# Side-chain recognition between a nanobody and a DUF1828 protein

The target was a DUF1828 domain-containing protein from Bacillota: MAEWQTRCLQAAVIFDRAGSTPANRTIFTMDATLIETLKQWNITTVLPLSVGDFQLLEEYRMIEKDGKPVEYRLFTYENEENGWTVRAIFNPESEEFAIRTDIGMLEFALIEFITDSFELFRSMVEERLARIIYDDYVERSRNFSVILKNKGVPDVQWDAFLPEQYQGFRRLVKPNDAVRIINGSYMILAYYDAATRSGLSLMYNLLRDDFFAERRVENFPNLVHDFDTSSLKELEKALQKRLLPVLDEIAADRDKALSE

The starting binder was a 124-residue nanobody (VHH): DVQLVESGGGLVQPGGSLRLSCAASGFTSSIRSMGWFRQAPGKEREFIGAINWRSGSTYYAVSEKGRFTISRDNSKNTLYLQMNSLRPEDTAVYYCAATAIASLPSDSRLYAYWGQGTLVTVSS

Predicted structure:
């Protein structure tokens, strides 16, 4: 018996299913039985109400774009000081649960939480999520990879030459308090203008032992090669020489986009 | 859990066209963006472009200047790269890649899933 039939039958006349010809235009909706099951998860009794500055917000609501369901949000941990979020969602199209993290410059899913099993998802969230938020987003410098520490990134006197803000970009991430992201990378520096979703991010990849950057204007990325190096000393030199000019270029493109 | 398989590579004459496909299986909600990369012999891996899997919004490296088009077919879980006006310097192994980052990252270090690659040879 195919589980997808139970999940896809709510109000739909045409649907895609195993063991029969799938419907070409099936609109996936949340099964009412599934919604009731998810709402019975008493997250406020089994999850911490806060983790550092992150506060738990129950949601249990469908998010739509252009009238189409996009995701069902279970809950959000939100950091009120920087606006960072860690969200638990169900994707009705793929029928999978996920944890997504948004740190301003990047939004990404935590791959280890992806599953189509609510019971497995619930177990992983209860066992591991608060610890991950604490270790990776709250007390970050206490939990750095040995590779990052041995590279010397946290030990440089960054405040001596990296401004806290420039051209309306705020420094949201500094290398002494780098943020673990995906695929073996840390975000070690980020200058961001949230109002225009524009800025610069600098990363270090543990596996390749090298630094790289991206810029964004109105959340559209572009390559930045000014900081491509595997040498911390060369990175320091490049930042002293090119950081402010690169931010000026981003600011000009941001300002041009605003006037149009 | 996620597997990516490229196809469509081969030998093509200069000025020709070729369409590469990347079939995704085990595709999950963690796949937020997909991209195409290439690597010529003796060169570093080069970003071609990326697509947001849900919206279809695309972003291309400046060097491609309209010769290449990225598209997807959600019903087949397949990513495409249409390459036109091919030149000998386009000879490379072409890779598709996927990431849990939604905002079309351009650096290969931000992509978690990779295909094995398909060889494109442009030769007179």
């Amino acid at each position: 018996m195919a589980e997808w039939q139970t999940r896809c039958l709510q109000a739909a006349v045409i649907f895609d299913r195993a063991g029969s010809t799938p419907a070409n235009r099936t609109i996936f909706t949340m099964d009412a039985t599934l919604i009731e099951t998810l709402k019975q998860w008493n997250i406020t009794t089994v999850l911490p109400l806060s983790v550092g500055d992150f506060q738990l917000l129950e949601e249990y609501r469908m998010i739509e774009k252009d009238g189409k369901p996009v995701e069902y949000r279970l809950f959000t941990y939100e950091n009120e000081e920087n606006g960072w979020t860690v969200r638990a969602i169900f994707n009705p199209e793929s029928e999978e649960f996920a944890i997504r993290t948004d740190i301003g410059m990047l939004e990404f899913a935590l791959i280890e939480f992806i599953t189509d099993s609510f019971e497995l998802f619930r177990s992983m969230v209860e066992e591991r999520l608060a610890r991950i938020i604490y270790d990776d987003y709250v007390e970050r410098s206490r939990n750095f990879s040995v590779i990052l520490k041995n590279k010397g990134v946290p030990d440089v006197q960054w405040d001596a030459f990296l401004p806290e803000q420039y051209q309306g970009f705020r420094r949201l991430v500094k290398p002494n308090d780098a943020v673990r992201i995906i695929n073996g990378s840390y975000m070690i520096l980020a200058y961001y203008d949230a109002a225009t979703r524009s800025g610069l991010s600098l990363m270090y990849n543990l596996l390749r032992d090298d630094f790289f950057a991206e810029r964004r204007v109105e959340n559209f990325p572009n390559l930045v090669h000014d900081f491509d190096t595997s040498s911390l000393k060369e990175l320091e030199k490049a930042l002293q020489k090119r950081l402010l000019p690169v931010l000026d270029e981003i600011a000009a493109d941001r300002d041009k986009a605003l006037s149009e | 859990d996620v597997q990516l398989v490229e196809s469509g590579g081969g030998l093509v004459q200069p000025g020709g066209s070729l369409r590469l496909s990347c079939a995704a299986s085990g595709f999950t909600s963690s796949i937020r963006s997909m991209g195409w990369f290439r690597q010529a012999p003796g060169k570093e891996r080069e970003f071609i472009g990326a697509i947001n899997w849900r919206s279809g919004s695309t972003y291309y490296a400046v060097s491609e200047k309209g010769r290449f088009t990225i598209s997807r077919d959600n019903s087949k879980n397949t990513l495409y790269l249409q390459m036109n006006s091919l030149r000998p310097e386009d000879t490379a192994v072409y890779y598709c890649a996927a990431t849990a980052i939604a905002s079309l990252p351009s650096d290969s270090r931000l992509y978690a899933y990779w295909g094995q690659g398909t060889l494109v040879t442009v030769s007179s």

The site lay mainly on the target's β-strands. In the binder's CDR3 loop, A100 and A102 paired backbone to backbone with target A109 and E107, while later residues covered a surface running from target N205 to L223. CDR1 met target R100 and E107, and CDR2 reached target V70, N91, E93, P221 and N222. Numbering runs sequentially along each chain and follows no antibody scheme. All structures and effects on binding were computed, not measured.

## CDR3 along the target's strands

The first step was R109K. Binder R109 formed a salt bridge with target D210, lay against N205, F212 and the like-charged R208, and made a backbone hydrogen bond to N183. Following the substitution, the binder was predicted to hold the target less tightly, and arginine stayed. The variant could not be placed reliably. Since lysine keeps the charge, arginine's reach or its flat guanidinium group may have mattered.

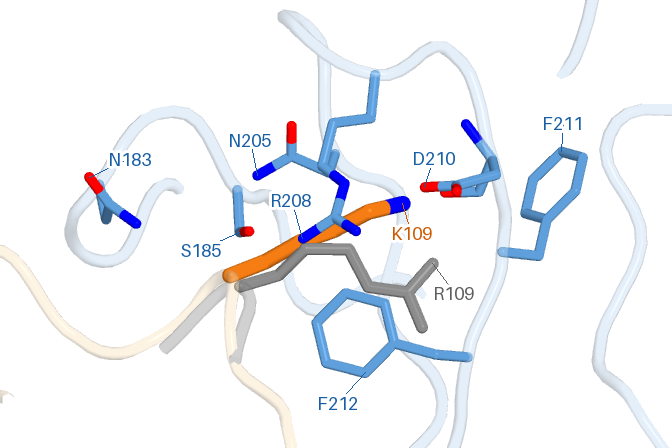
R109K overlaid on the earlier pose near target R208, D210 and F212, with the old side chain gray, the new one orange and target residues blue. In every panel, a dashed line is a polar contact in that particular model; the text counts only contacts that most of the models share.

Next, L104P replaced a leucine that rested on target P221. With proline included, the binder was expected to outbind the starting design, and it became the best design so far. P104 accepted a backbone hydrogen bond from target R216, and binder S103 gained a bond to target N219, although binder Y59 lost its hydrogen bonds to target P221 and N222. Proline restricts the backbone and may have steadied a suitable turn.

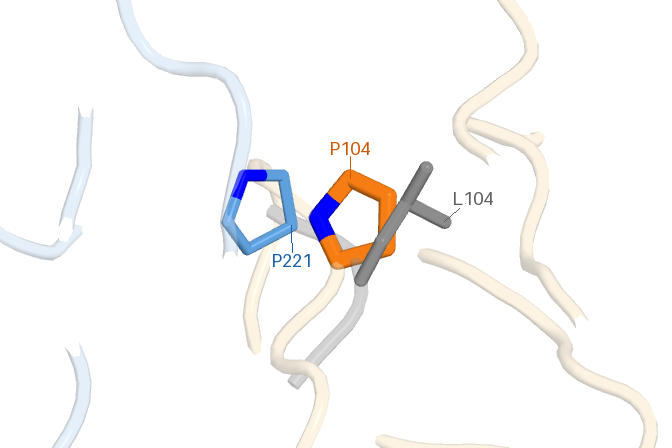
L104P beside target P221.

P104Y then exchanged that proline, bonded through its backbone to target R216, for tyrosine. Predicted affinity, with the best design so far as reference, decreased sharply, so proline remained. No dependable pose emerged. That both leucine and tyrosine trailed proline suggested that loop shape counted for more here than side-chain surface.

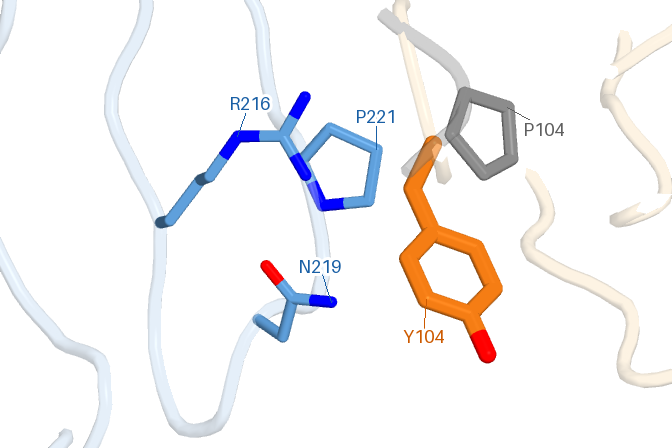
P104Y overlaid on the earlier pose, with target R216, N219 and P221.

Binder S103 hydrogen-bonded to target N219 and, through its backbone, to R216. Once S103G was introduced, the modelled interaction weakened greatly, and the substitution was dropped. The new arrangement was uncertain, but glycine removes the hydroxyl and frees the backbone, either of which could have unsettled the turn.

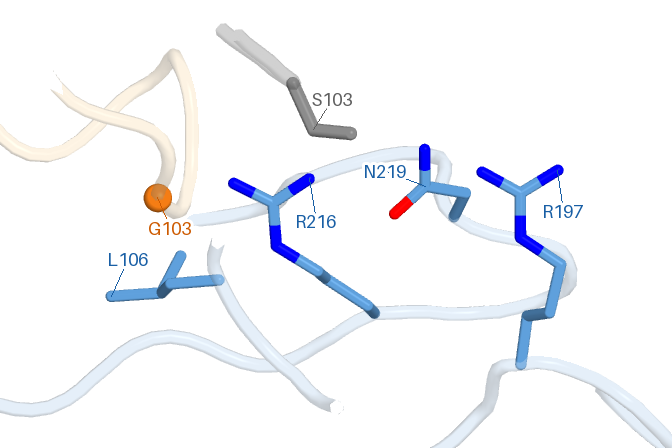
S103G overlaid on the earlier pose, with target L106, R216 and N219.

## CDR1 and CDR3 around target E96 and L106

F27V shortened a CDR1 side chain that lay against target E96. Following this step, the binder was predicted to bind less tightly, and phenylalanine was kept. V27 had no lasting contact with the target, and binder S29 lost a hydrogen bond to target S94. Valine was probably too short to reach the surface.

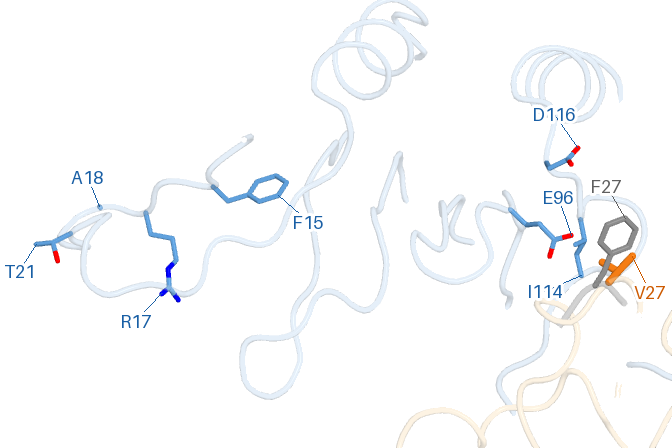
F27V near target F15, E96 and I114.

S103N gave the binder an amide in place of the serine that bonded to target R216 and N219. With asparagine included, the binder was expected to outbind the best design so far, and the substitution was carried forward with L104P. N103 kept both bonds, added one to the backbone of target E107 and nestled against target L106. The longer polar side chain apparently bridged two parts of the site, which serine did less well and glycine could not do.

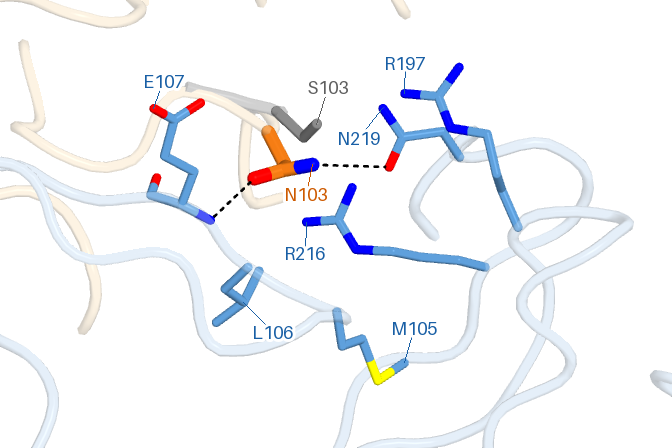
S103N among target L106, E107, R216 and N219.

S29N made the same exchange in CDR1, where serine hydrogen-bonded to target S94 and E96 and touched I114. Computed affinity decreased relative to the best design so far, and serine stayed. N29 retained the bond to target S94 and the packing, but lost the side-chain and backbone bonds to E96. The amide may have fitted this spot poorly while offering little in return.

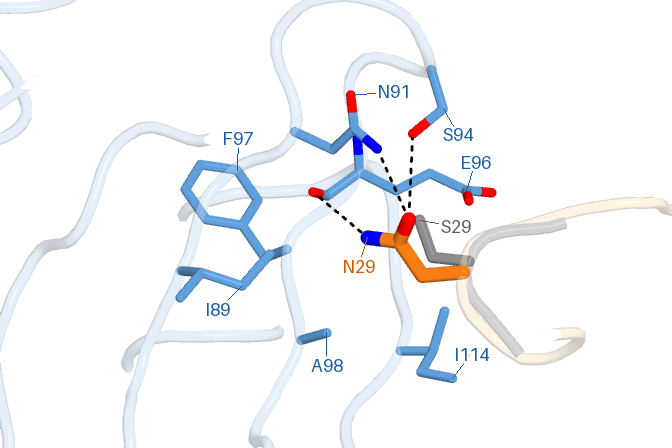
S29N with target S94, E96 and I114.

L110F enlarged a CDR3 residue that leaned on target F212. Once it was introduced, the predicted interaction weakened greatly, and leucine was retained. F110 reached target L106 and M203 as well as F212, yet CDR1 lost contacts, including the salt bridge from binder R32 to target E107. The ring may have wedged the binder out of its best fit, though the contacts alone did not explain so large a loss.

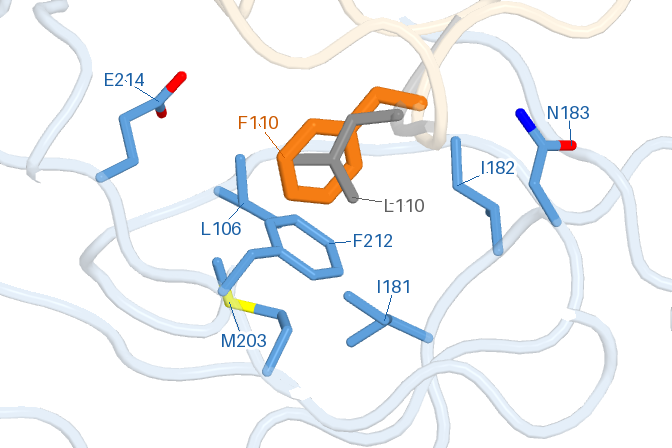
L110F among target L106, M203 and F212.

## The arginines of CDR1 and CDR2

R32G removed a side chain that paired with target E107 but also pressed against the positively charged target R100. Following the substitution, the binder was predicted to bind about as tightly as the best design so far, which stood unchanged. G32 made no stable contact, the pose shifted, and binder R54 gained a salt bridge with target E71. Lost attraction may have been balanced by relief of repulsion and by the new pairing.

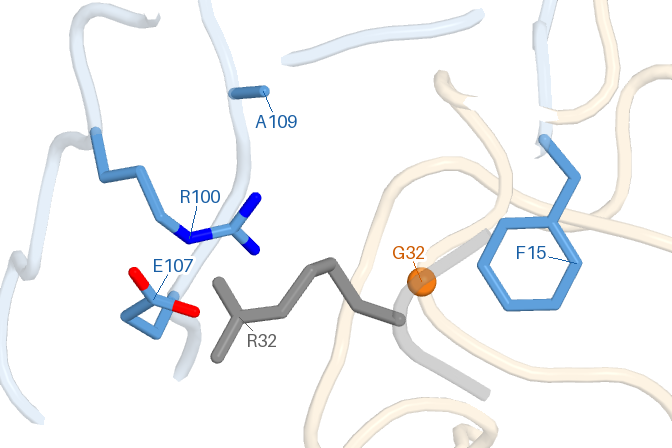
R32G near target R100, E107 and A109.

R54Y replaced the CDR2 arginine that hydrogen-bonded to target N91 and formed a salt bridge with E93. With tyrosine included, the binder was expected to track the best design so far closely, and the substitution was not adopted. Y54 only grazed target N91. The arginine's bonds therefore seemed to contribute little, as is common where water competes for polar groups.

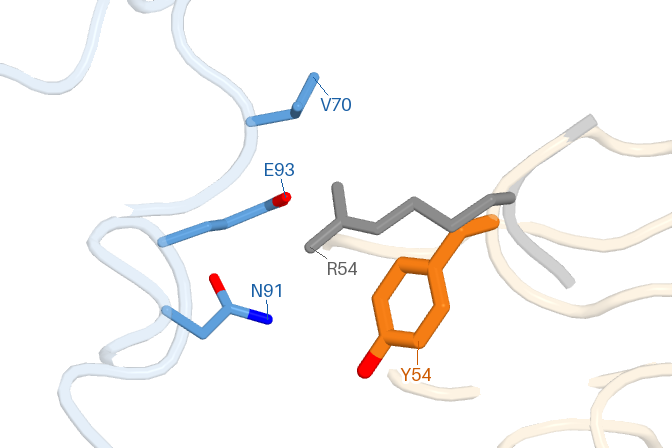
R54Y with target V70, N91 and E93.

## Nonpolar surfaces near target F108 and I114

I101W put the largest side chain where isoleucine fitted against target F108 and I182. Predicted affinity fell steeply from that of the best design so far, and isoleucine stayed. The variant had no trustworthy pose. The space probably suited a compact aliphatic group and could not admit an indole.

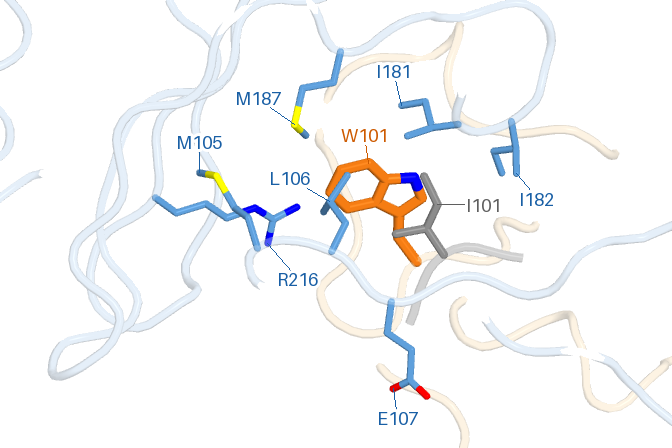
I101W overlaid on the earlier pose, with target L106, I181 and I182.

S29M offered a flexible nonpolar chain in place of the hydroxyl that bonded to target S94 and E96. Once it was introduced, the modelled interaction persisted at about the same strength, and serine was again kept. M29 preserved the backbone bond to target E96 and spread over I89, N91, A98 and I114. This broader packing, which asparagine had not supplied, plausibly made up for the missing side-chain bonds.

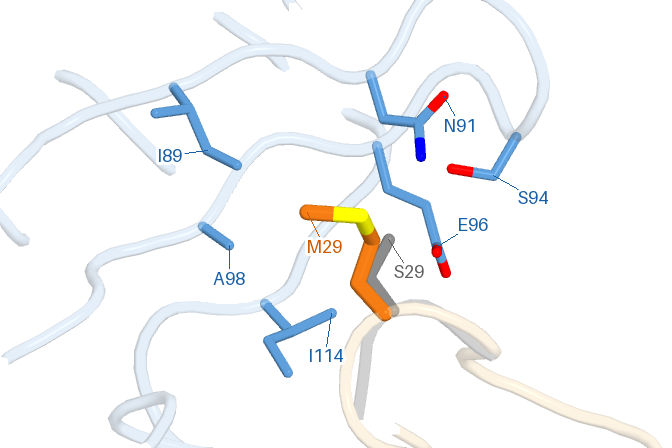
S29M among target I89, N91, E96, A98 and I114.

## CDR3 over target D210 to L223

S106E changed a serine that touched target L223 and bonded to E214 through both side chain and backbone. Following this step, the binder was predicted to hold the target less tightly, and the substitution was set aside. E106 contacted target P221 and N222 and bonded to the backbone of L223, but kept only its backbone bond to E214. Replacing a hydrogen-bond donor with a negative charge near that carboxylate probably outweighed the added contacts.

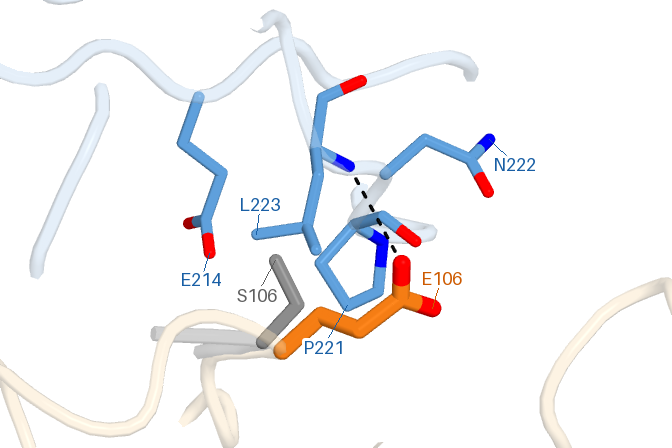
S106E with target E214, P221, N222 and L223.

R109Y put a neutral ring in place of the arginine that paired with target D210 and lay against R208 and F212. Computed affinity, relative to the best design so far, decreased greatly, so arginine remained. No reliable placement was found. Taken with the lysine result, this suggested that both the charge and the shape of arginine were useful.

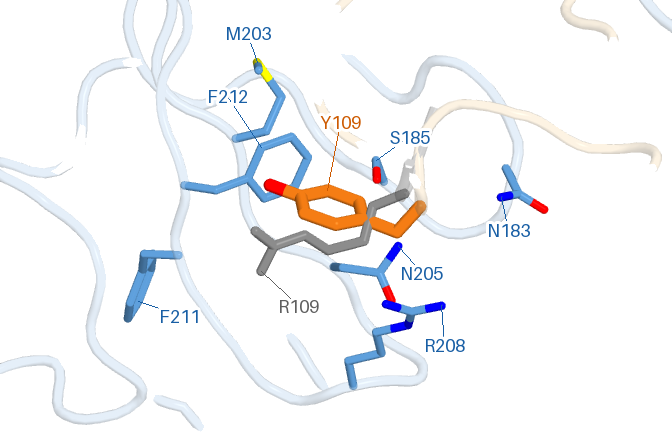
R109Y overlaid on the earlier pose, with target N205, R208 and F212.

Binder P105 only brushed target E214 and R216. Once P105G was introduced, the predicted interaction weakened sharply, and proline was retained. The variant's pose was unresolved, and such light contacts could hardly account for the loss. Proline more likely held its neighbours in position, a role that flexible glycine could not fill.

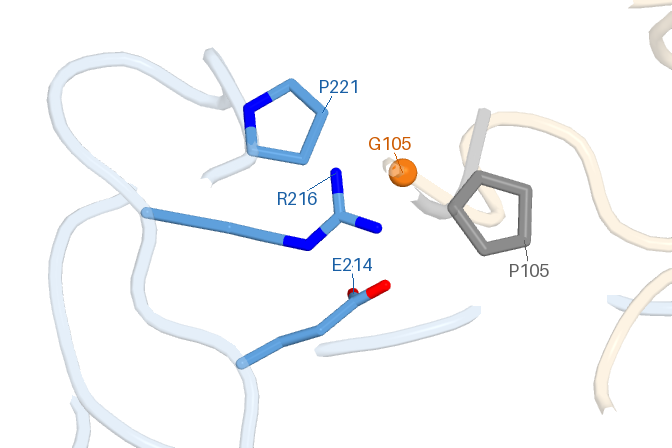
P105G overlaid on the earlier pose, with target E214, R216 and P221.

## The target segment from E107 to I114

A102I added a branched side chain to a residue whose only contact was backbone pairing with target E107. With isoleucine included, the binder was expected to outbind the best design so far by a wide margin, and the substitution was carried forward. I102 kept the pairing and packed against target R100, E107 and F108. CDR1 also adjusted, with binder S30 meeting target I111 and binder R32 meeting target A109, while some contacts with target S94 and E96 lapsed. Isoleucine favors strand geometry and probably also covered surface that alanine had left open.

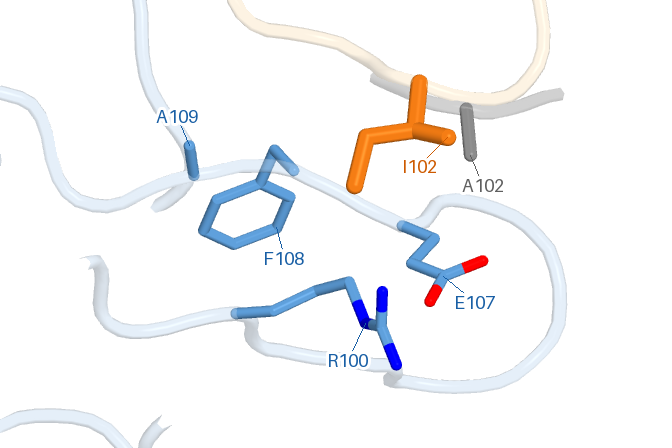
A102I with target R100, E107, F108 and A109.

F27W enlarged the CDR1 ring, which now rested on target I111 and I114. Following the substitution, the binder was predicted to bind about as tightly as before, and phenylalanine stayed. W27 contacted only target I111. Either aromatic seemed able to reach the target, as valine had not, and the extra bulk brought no evident benefit.

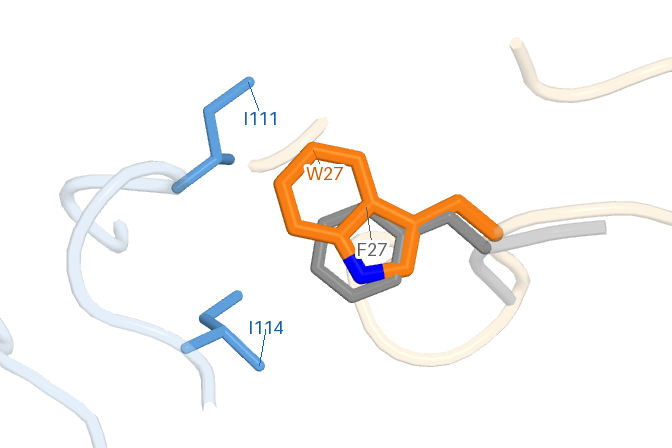
F27W beside target I111 and I114.

## The interface as a whole

The best design overall carried A102I/S103N/L104P and was predicted to bind far more tightly than the starting nanobody: DVQLVESGGGLVQPGGSLRLSCAASGFTSSIRSMGWFRQAPGKEREFIGAINWRSGSTYYAVSEKGRFTISRDNSKNTLYLQMNSLRPEDTAVYYCAATAIINPPSDSRLYAYWGQGTLVTVSS

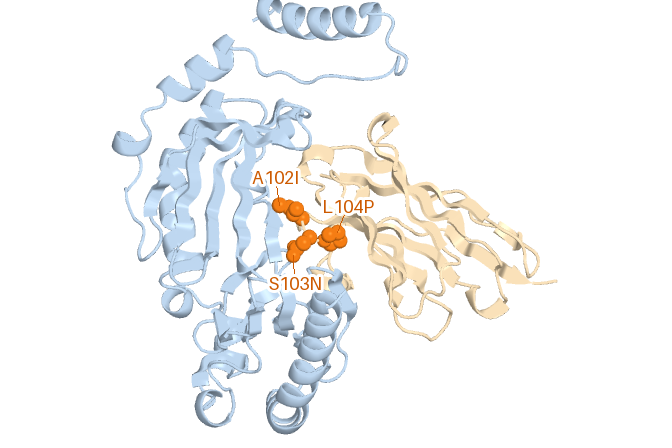
The final complex, with the target pale blue, the binder pale orange and the side chains of A102I/S103N/L104P as orange spheres.

The predictions favored an interface carried by CDR3. On the binder, they called for a compact hydrophobe at 101, a branched one at 102 that preserved backbone pairing with target E107, an amide at 103 linking that strand to target N219, and prolines at 104 and 105. They also favored a small hydrogen-bond donor at 106 for target E214, arginine at 109 for target D210, and leucine at 110 against target F212.

Outside CDR3 they were more permissive, accepting either tested aromatic at binder position 27, serine or methionine at 29, and the loss of either R32 or R54. They argued against large rings at 101, 104, 109 and 110, glycine at 103 or 105, glutamate at 106, lysine at 109, valine at 27 and asparagine at 29. Added contacts were not enough by themselves: the favored side chains were those that appeared to support the shape of CDR3 and fit the space beside it.